The binder, a nanobody, covered a patch near the N-terminus of the tRNA threonylcarbamoyladenosine biosynthesis protein TsaE from a Legionellales bacterium. This surface comprised a strand, a short loop and an alanine-rich helix face. All structures and binding effects described here were predicted by computation, not measured.

Target sequence: MTNTTYYVPDSDAMEALGASLVNACQTGSKVIFLYGNLGAGKTTLVRGFLRALGFKGSVKSPTFTVVESYEVNHQLIHHFDLYRLNDPEELEQLGIRDYLDEGNICFFEWPEKTQNNLPSPHLSCYIEILKNGRNVRIVNRPLA

Starting nanobody: EVQLVESGGGLVQAGGSLRLSCVASGITISNRFLAWYRQPPGNERDWVATIIDGYIQYADSVKGRFTVSRDNAKNTLYLQMNSLEPEDTATYYCWDGQSGIWGQGTLVTVSS

Predicted complex (target, then binder):
Amino acid sequence: MTNTTYYVPDSDAMEALGASLVNACQTGSKVIFLYGNLGAGKTTLVRGFLRALGFKGSVKSPTFTVVESYEVNHQLIHHFDLYRLNDPEELEQLGIRDYLDEGNICFFEWPEKTQNNLPSPHLSCYIEILKNGRNVRIVNRPLA
Amino acid sequence: EVQLVESGGGLVQAGGSLRLSCVASGITISNRFLAWYRQPPGNERDWVATIIDGYIQYADSVKGRFTVSRDNAKNTLYLQMNSLEPEDTATYYCWDGQSGIWGQGTLVTVSS
Repeated sequence: MTNTTYYVPDSDAMEALGASLVNACQTGSKVIFLYGNLGAGKTTLVRGFLRALGFKGSVKSPTFTVVESYEVNHQLIHHFDLYRLNDPEELEQLGIRDYLDEGNICFFEWPEKTQNNLPSPHLSCYIEILKNGRNVRIVNRPLA
Repeated sequence: EVQLVESGGGLVQAGGSLRLSCVASGITISNRFLAWYRQPPGNERDWVATIIDGYIQYADSVKGRFTVSRDNAKNTLYLQMNSLEPEDTATYYCWDGQSGIWGQGTLVTVSS
């Protein structure tokens, strides 16, 4: 397991950090967990990732829809916000297992809401709000 | 100890060019999360550009005019600034995203 910490002074730097994940997601398991309080920058990180692939539209957290899906450069990306989830059964009703099929990239905001209903992530990003920016710790699962 | 030292600032006429250098010590800059920022006189610090690994992103106001590069052999990050405008007048700072360290800055003045 590898662990890298970044100090991110603003949203532009957070988007750049998100964009850097594109190369890391080119092969293998593509499940990314995003931890952090409201306003920490989870969606900003996802926006940076999508912009790096060429997405031009608005990127907002799918708090009400639970999932928003994007197809960019023949890549499917699913962005989940689990904040409003009350019961693990809601994930099964959404058909979450189909989203987790091979080849898709899945970002999960608030993954702790699911307890143990998600697979192990390939990447976990822990975003902590600081006085003058953010601390982002990225934990990579070693390749098997 | 991480240190970043900017240089290359000065007075230049509008339409001119400058190249800023940020020499790093205590780290190896290859594949590192680095950025350029600027602080116009009397204003807050603005983001200019970021490089992390192979990815580079620019602020809209400088895109197409400024280019970031790094020379791993000299452990130096560059900012090539072309077609300079008076609005580019600022103190330019180099920043390392892994240590959180800022350089001391180098002043760029663009006269009309």

Residues are numbered sequentially along each chain, without an antibody numbering scheme. The target's strand presented Tyr6 and Tyr7, its loop Pro9 and Asp10, and its helix the stretch from Asp12 to Asn23. Each mutant was compared with the reference, the best design up to that point. All substitutions were in the binder, and the partners named for each position belong to the target.

## Mutant 1: F33Y

Phe33, in CDR1, lay against the target's Tyr6 and Ala13, between strand and helix. With tyrosine there, the modelled interaction became much weaker, and no reliable complex emerged. The added hydroxyl may have been hard to accommodate in this largely nonpolar groove.

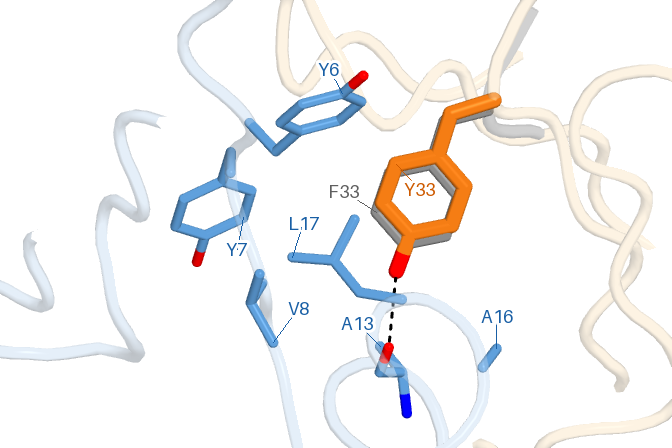
F33Y near the target's Tyr6 and Ala13, with the old side chain in gray, the new one in orange and target residues in blue. The close-ups each come from a single predicted structure, whose polar contacts are dashed; only those that persist from model to model count as bonds in the text.

## Mutant 2: Y55V

In CDR2, Tyr55 touched Ala19 and the more distant Ala52 of the target. Valine strengthened the modelled interaction, and this mutant became the reference. Val55 rested on Ala19 and Ser20, while the binder's Asp53 gained a backbone hydrogen bond to the target's Asn23, and its Gln57 reached Ala19. The smaller side chain probably let the loop settle against the helix.

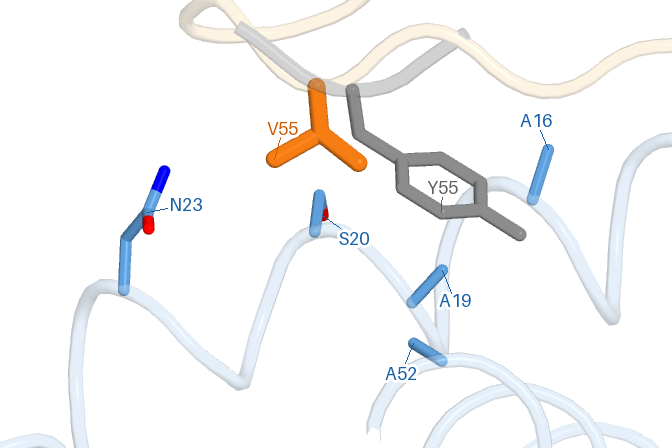
Y55V beside the target's Ala19, Ser20, Asn23 and Ala52.

## Mutant 3: F33M/G97K

This pair replaced Phe33, over Tyr6 and Ala13, and Gly97 in CDR3, which formed a backbone-to-backbone hydrogen bond with Tyr7. The modelled interaction weakened sharply. The binder could not be placed with confidence, and this mutant alone could not show which substitution was responsible.

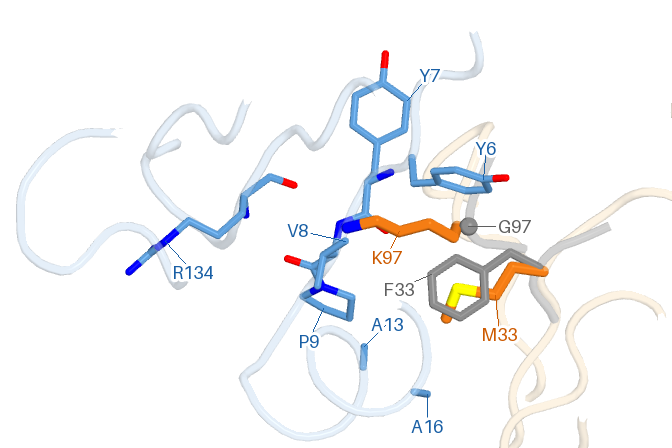
F33M/G97K laid onto the reference pose, near the target's Tyr6, Tyr7 and Ala13.

## Mutant 4: I52L/G97H/S99E

The binder's Ile52 contacted Tyr6 and Ser20, Gly97 bonded to the Tyr7 backbone, and Ser99 only grazed Tyr7. Changing all three gave a far weaker modelled interaction and no dependable pose. Histidine may have crowded the strand, although the other substitutions could have contributed.

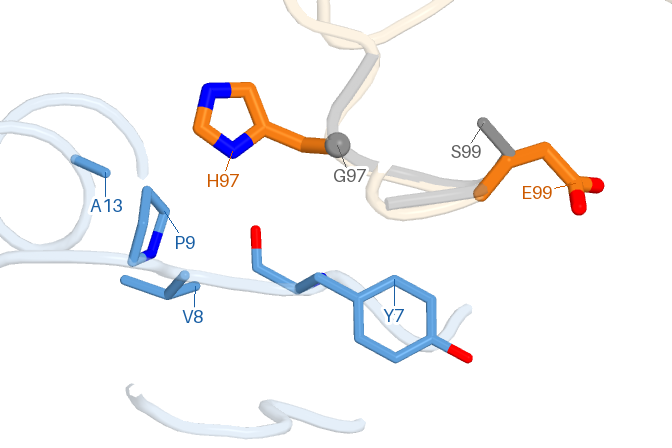
G97H and S99E beside the target's Tyr7, Val8, Pro9 and Ala13.

## Mutant 5: F33M

Here methionine alone replaced the ring lying on Tyr6 and Ala13. The modelled interaction was essentially unchanged, and the reference stood. Met33 kept both partners, while the binder's Ile52 moved from Tyr6 to Leu17, and the Asp53 bond to Asn23 and the Val55 contact with Ala19 were lost. Since methionine was tolerated, lysine at position 97 was the likely problem in mutant 3.

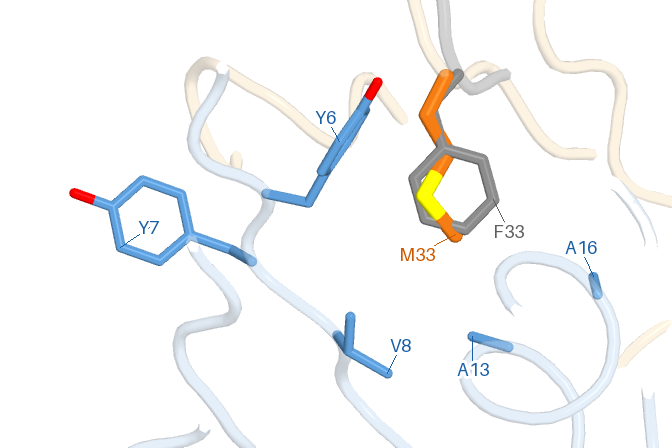
F33M against the target's Tyr6 and Ala13.

## Mutant 6: F33Y/Q57R

Phe33, on Tyr6 and Ala13, was changed together with Gln57, which lay on Ala16 and Ala19. A much weaker modelled interaction resulted. Yet Tyr33 added contacts with Ala16 and Leu17 and a hydrogen bond to the Ala13 backbone, and Arg57 formed a salt bridge with Glu15 and a hydrogen bond to the Asp12 backbone. These contacts did not explain the loss, though it agreed with the earlier result for tyrosine.

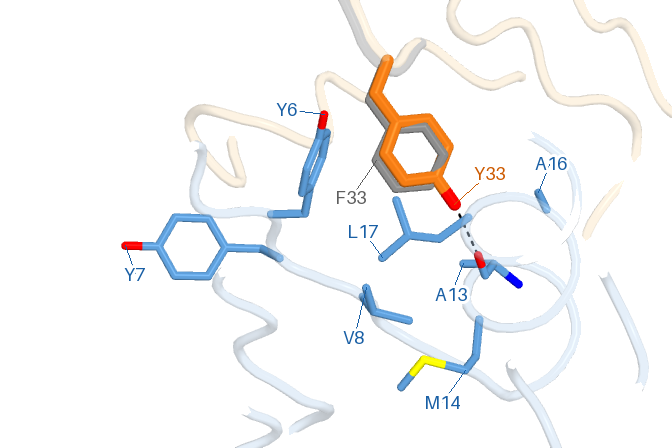
F33Y among the target's Tyr6, Ala13, Ala16 and Leu17.

## Mutant 7: F33I

Isoleucine was next placed where Phe33 met Tyr6 and Ala13. The modelled interaction weakened greatly, leaving no credible pose. Hydrophobicity was apparently not enough: unlike phenylalanine and methionine, isoleucine branches close to the backbone and may have fitted the groove poorly.

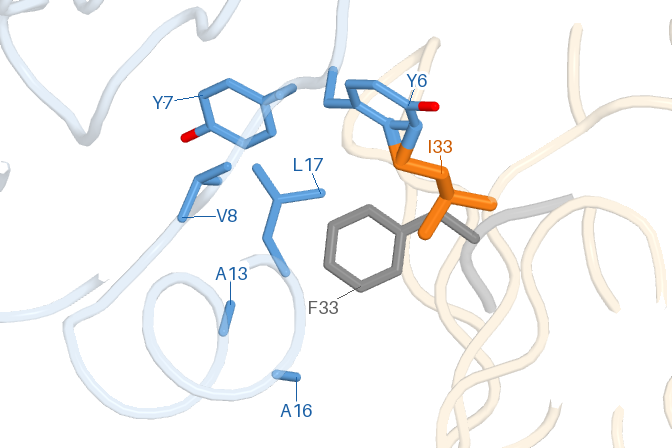
F33I near the target's Tyr6, Ala13 and Leu17.

## Mutant 8: F33I/I52P/G97N

These substitutions replaced Phe33 (on Tyr6 and Ala13), Ile52 (on Tyr6 and Ser20) and Gly97 (bonded to Tyr7). The modelled interaction was far weaker, and the binder's position uncertain. F33I had been comparably damaging alone, so little could be learned about the other two.

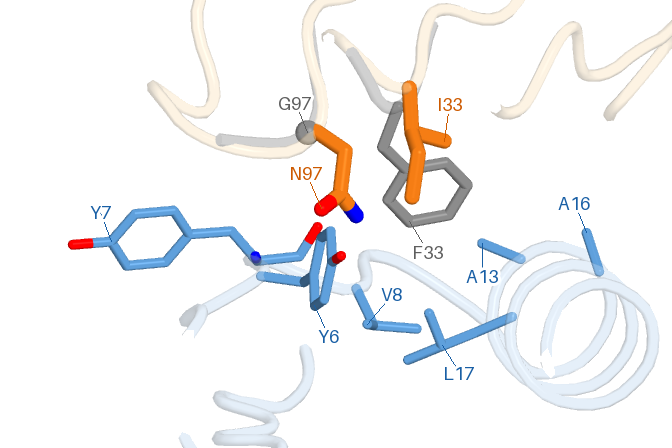
F33I and G97N laid onto the reference pose, near the target's Tyr6, Tyr7 and Ala13.

## Mutant 9: W95M/G100A

In CDR3, Trp95 covered Tyr7 and Pro9, whereas Gly100 made only glancing contact with Tyr7. The double substitution strengthened the modelled interaction and became the new reference. Met95 retained Pro9, and Ala100 packed against Tyr7. Elsewhere, the binder's Phe33 shifted from Ala13 to Val8, its Ile52 shifted from Tyr6 to Leu17, and Asp53 lost its bond to Asn23. The new methyl group may have compensated for the lost indole, but neither substitution was tested separately.

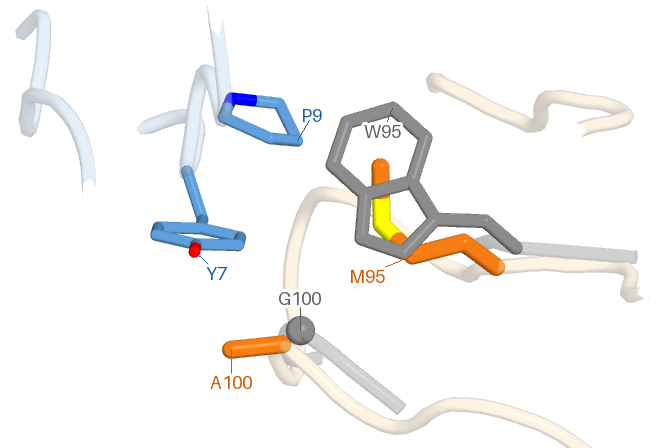
W95M/G100A beside the target's Tyr7 and Pro9.

## Mutant 10: F33M/Q57V/G97S

Phe33 now touched Tyr6 and Val8, Gln57 lay on Ala16 and Ala19, and Gly97 still bonded to Tyr7. With all three replaced, the modelled interaction grew stronger, and the substitutions were carried forward. Met33 spanned Tyr6, Ala13 and Leu17, and Val57 sat on Ala16. Ser97 kept the backbone pairing, touched Tyr6 and added a hydrogen bond to the Tyr7 backbone. The binder's Ile52 returned from Leu17 to Tyr6, Asp53 regained Asn23, and Val55 regained Ala19. The gain could have come from the extra bonds, the repacking or both.

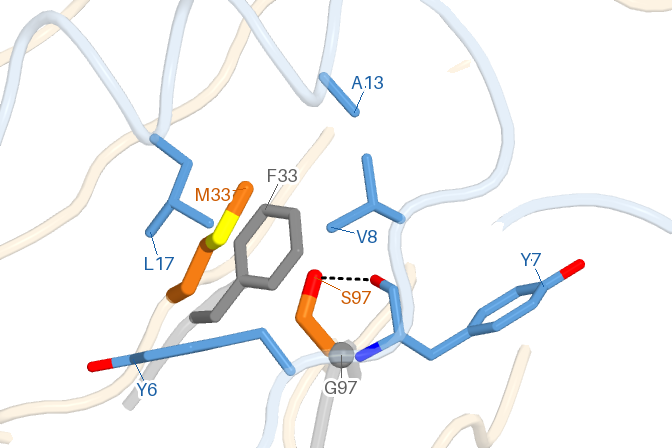
F33M and G97S against the target's Tyr6, Tyr7, Ala13 and Leu17.

## Mutant 11: T50K/D53G/V57D

Thr50 and Val57 both rested on Ala16, and Asp53 made the backbone bond to Asn23. Replacing them left the modelled interaction much weaker, without a trustworthy pose. Charges probably suited the alanine surface poorly, and glycine may have loosened the loop, but these effects could not be separated.

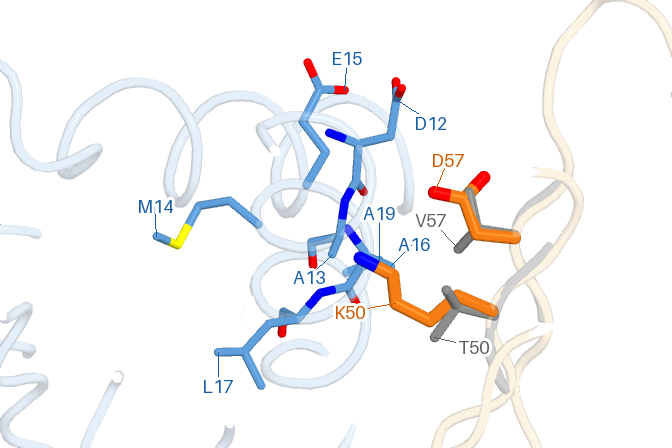
T50K and V57D laid onto the reference pose, near the target's Asp12, Glu15, Ala16 and Ala19.

## Mutant 12: M33F

Phenylalanine was restored in place of Met33, which touched Tyr6, Ala13 and Leu17. The modelled interaction became weaker. The ring kept Tyr6 and Leu17 but missed Ala13. Methionine, neutral in mutant 5, was thus preferred in this background, perhaps because its flexible chain adapted better to the altered surroundings.

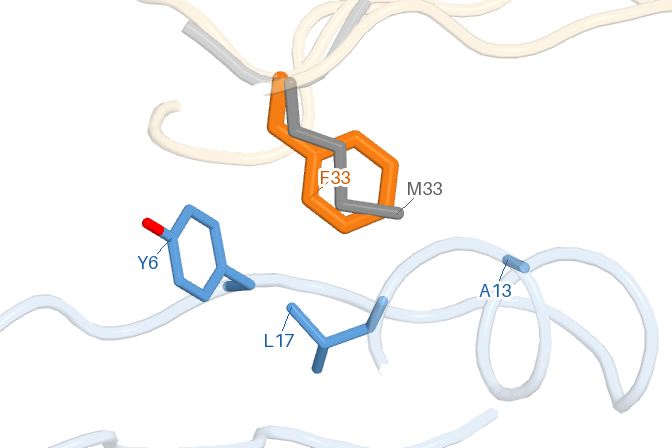
M33F among the target's Tyr6, Ala13 and Leu17.

## Mutant 13: S97W

Ser97 touched Tyr6 and made two hydrogen bonds to the Tyr7 backbone. Tryptophan weakened the modelled interaction severely. It kept the backbone pairing and reached Pro9, Ala13 and Ala16, but lost the second bond and the Tyr6 contact. The binder's Met33 also lost Ala13, and its Tyr37 lost Asp10, suggesting that the indole displaced established contacts.

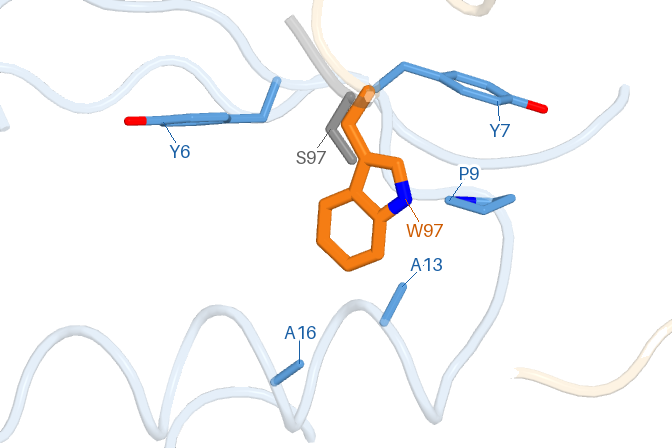
S97W near the target's Tyr7, Pro9, Ala13 and Ala16.

## Mutant 14: S97T

Threonine added just one methyl group to the serine that engaged Tyr6 and Tyr7. The modelled interaction became far weaker, and at this position only the backbone pairing survived. The methyl probably kept the hydroxyl from adopting its bonding orientation in a tight space.

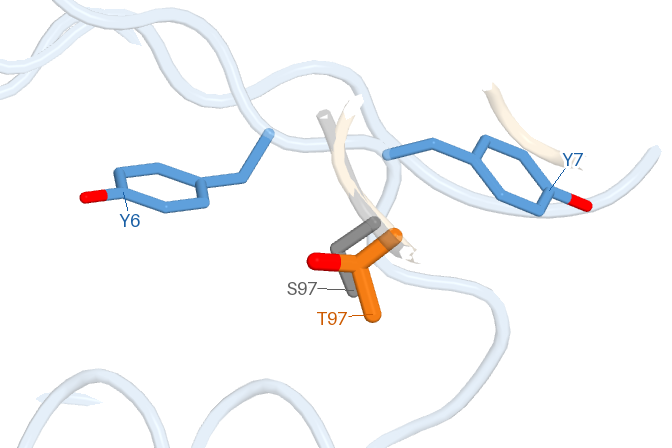
S97T beside the target's Tyr6 and Tyr7.

## Mutant 15: V55I

Val55, on Ala19 and Ser20, was lengthened to isoleucine. The modelled interaction stayed about the same, and valine was retained. Ile55 touched only Ala19, so the Ser20 contact appeared dispensable at this position.

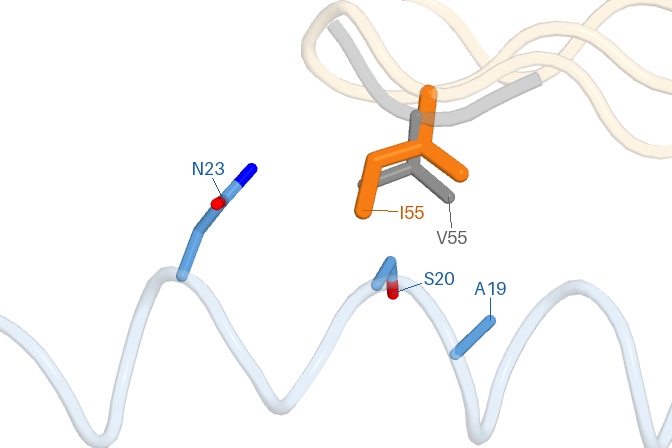
V55I beside the target's Ala19, Ser20 and Asn23.

## The resulting design

Mutant 10 was the best design overall, carrying F33M/Y55V/Q57V/W95M/G97S/G100A. Its modelled interaction was much stronger than that of the starting nanobody, and its interface was predicted with confidence.

Final sequence: EVQLVESGGGLVQAGGSLRLSCVASGITISNRMLAWYRQPPGNERDWVATIIDGVIVYADSVKGRFTVSRDNAKNTLYLQMNSLEPEDTATYYCMDSQSAIWGQGTLVTVSS

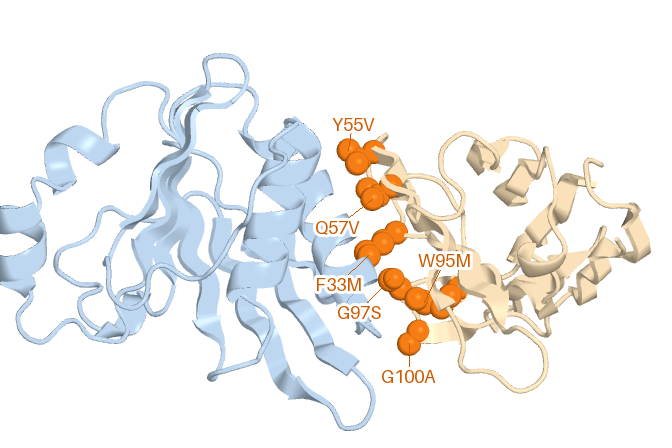
The final complex, with the target in pale blue, the binder in pale orange and side chains that differ from the start as orange spheres.

Along the target's strand, the predictions favored backbone pairing with Tyr7 through a very small residue at binder position 97, with serine in the best design. Methionine at 95 and alanine at 100, introduced together, covered Pro9 and Tyr7. The groove lined by Tyr6, Ala13 and Leu17 suited an unbranched, nonpolar side chain at 33, preferably methionine. On the helix, the favored design placed compact, uncharged residues at 50, 52, 55 and 57 against Ala16, Ala19 and Ser20, with valine or isoleucine serving at 55. The binder's framework residues Tyr37 and Trp47, never varied, engaged the target's Asp10 and Asp12.

The predictions argued against tyrosine or isoleucine at 33 and anything larger than serine at 97. Less certainly, since these were only tested in combination, they also disfavored new charges facing the target's Ala16.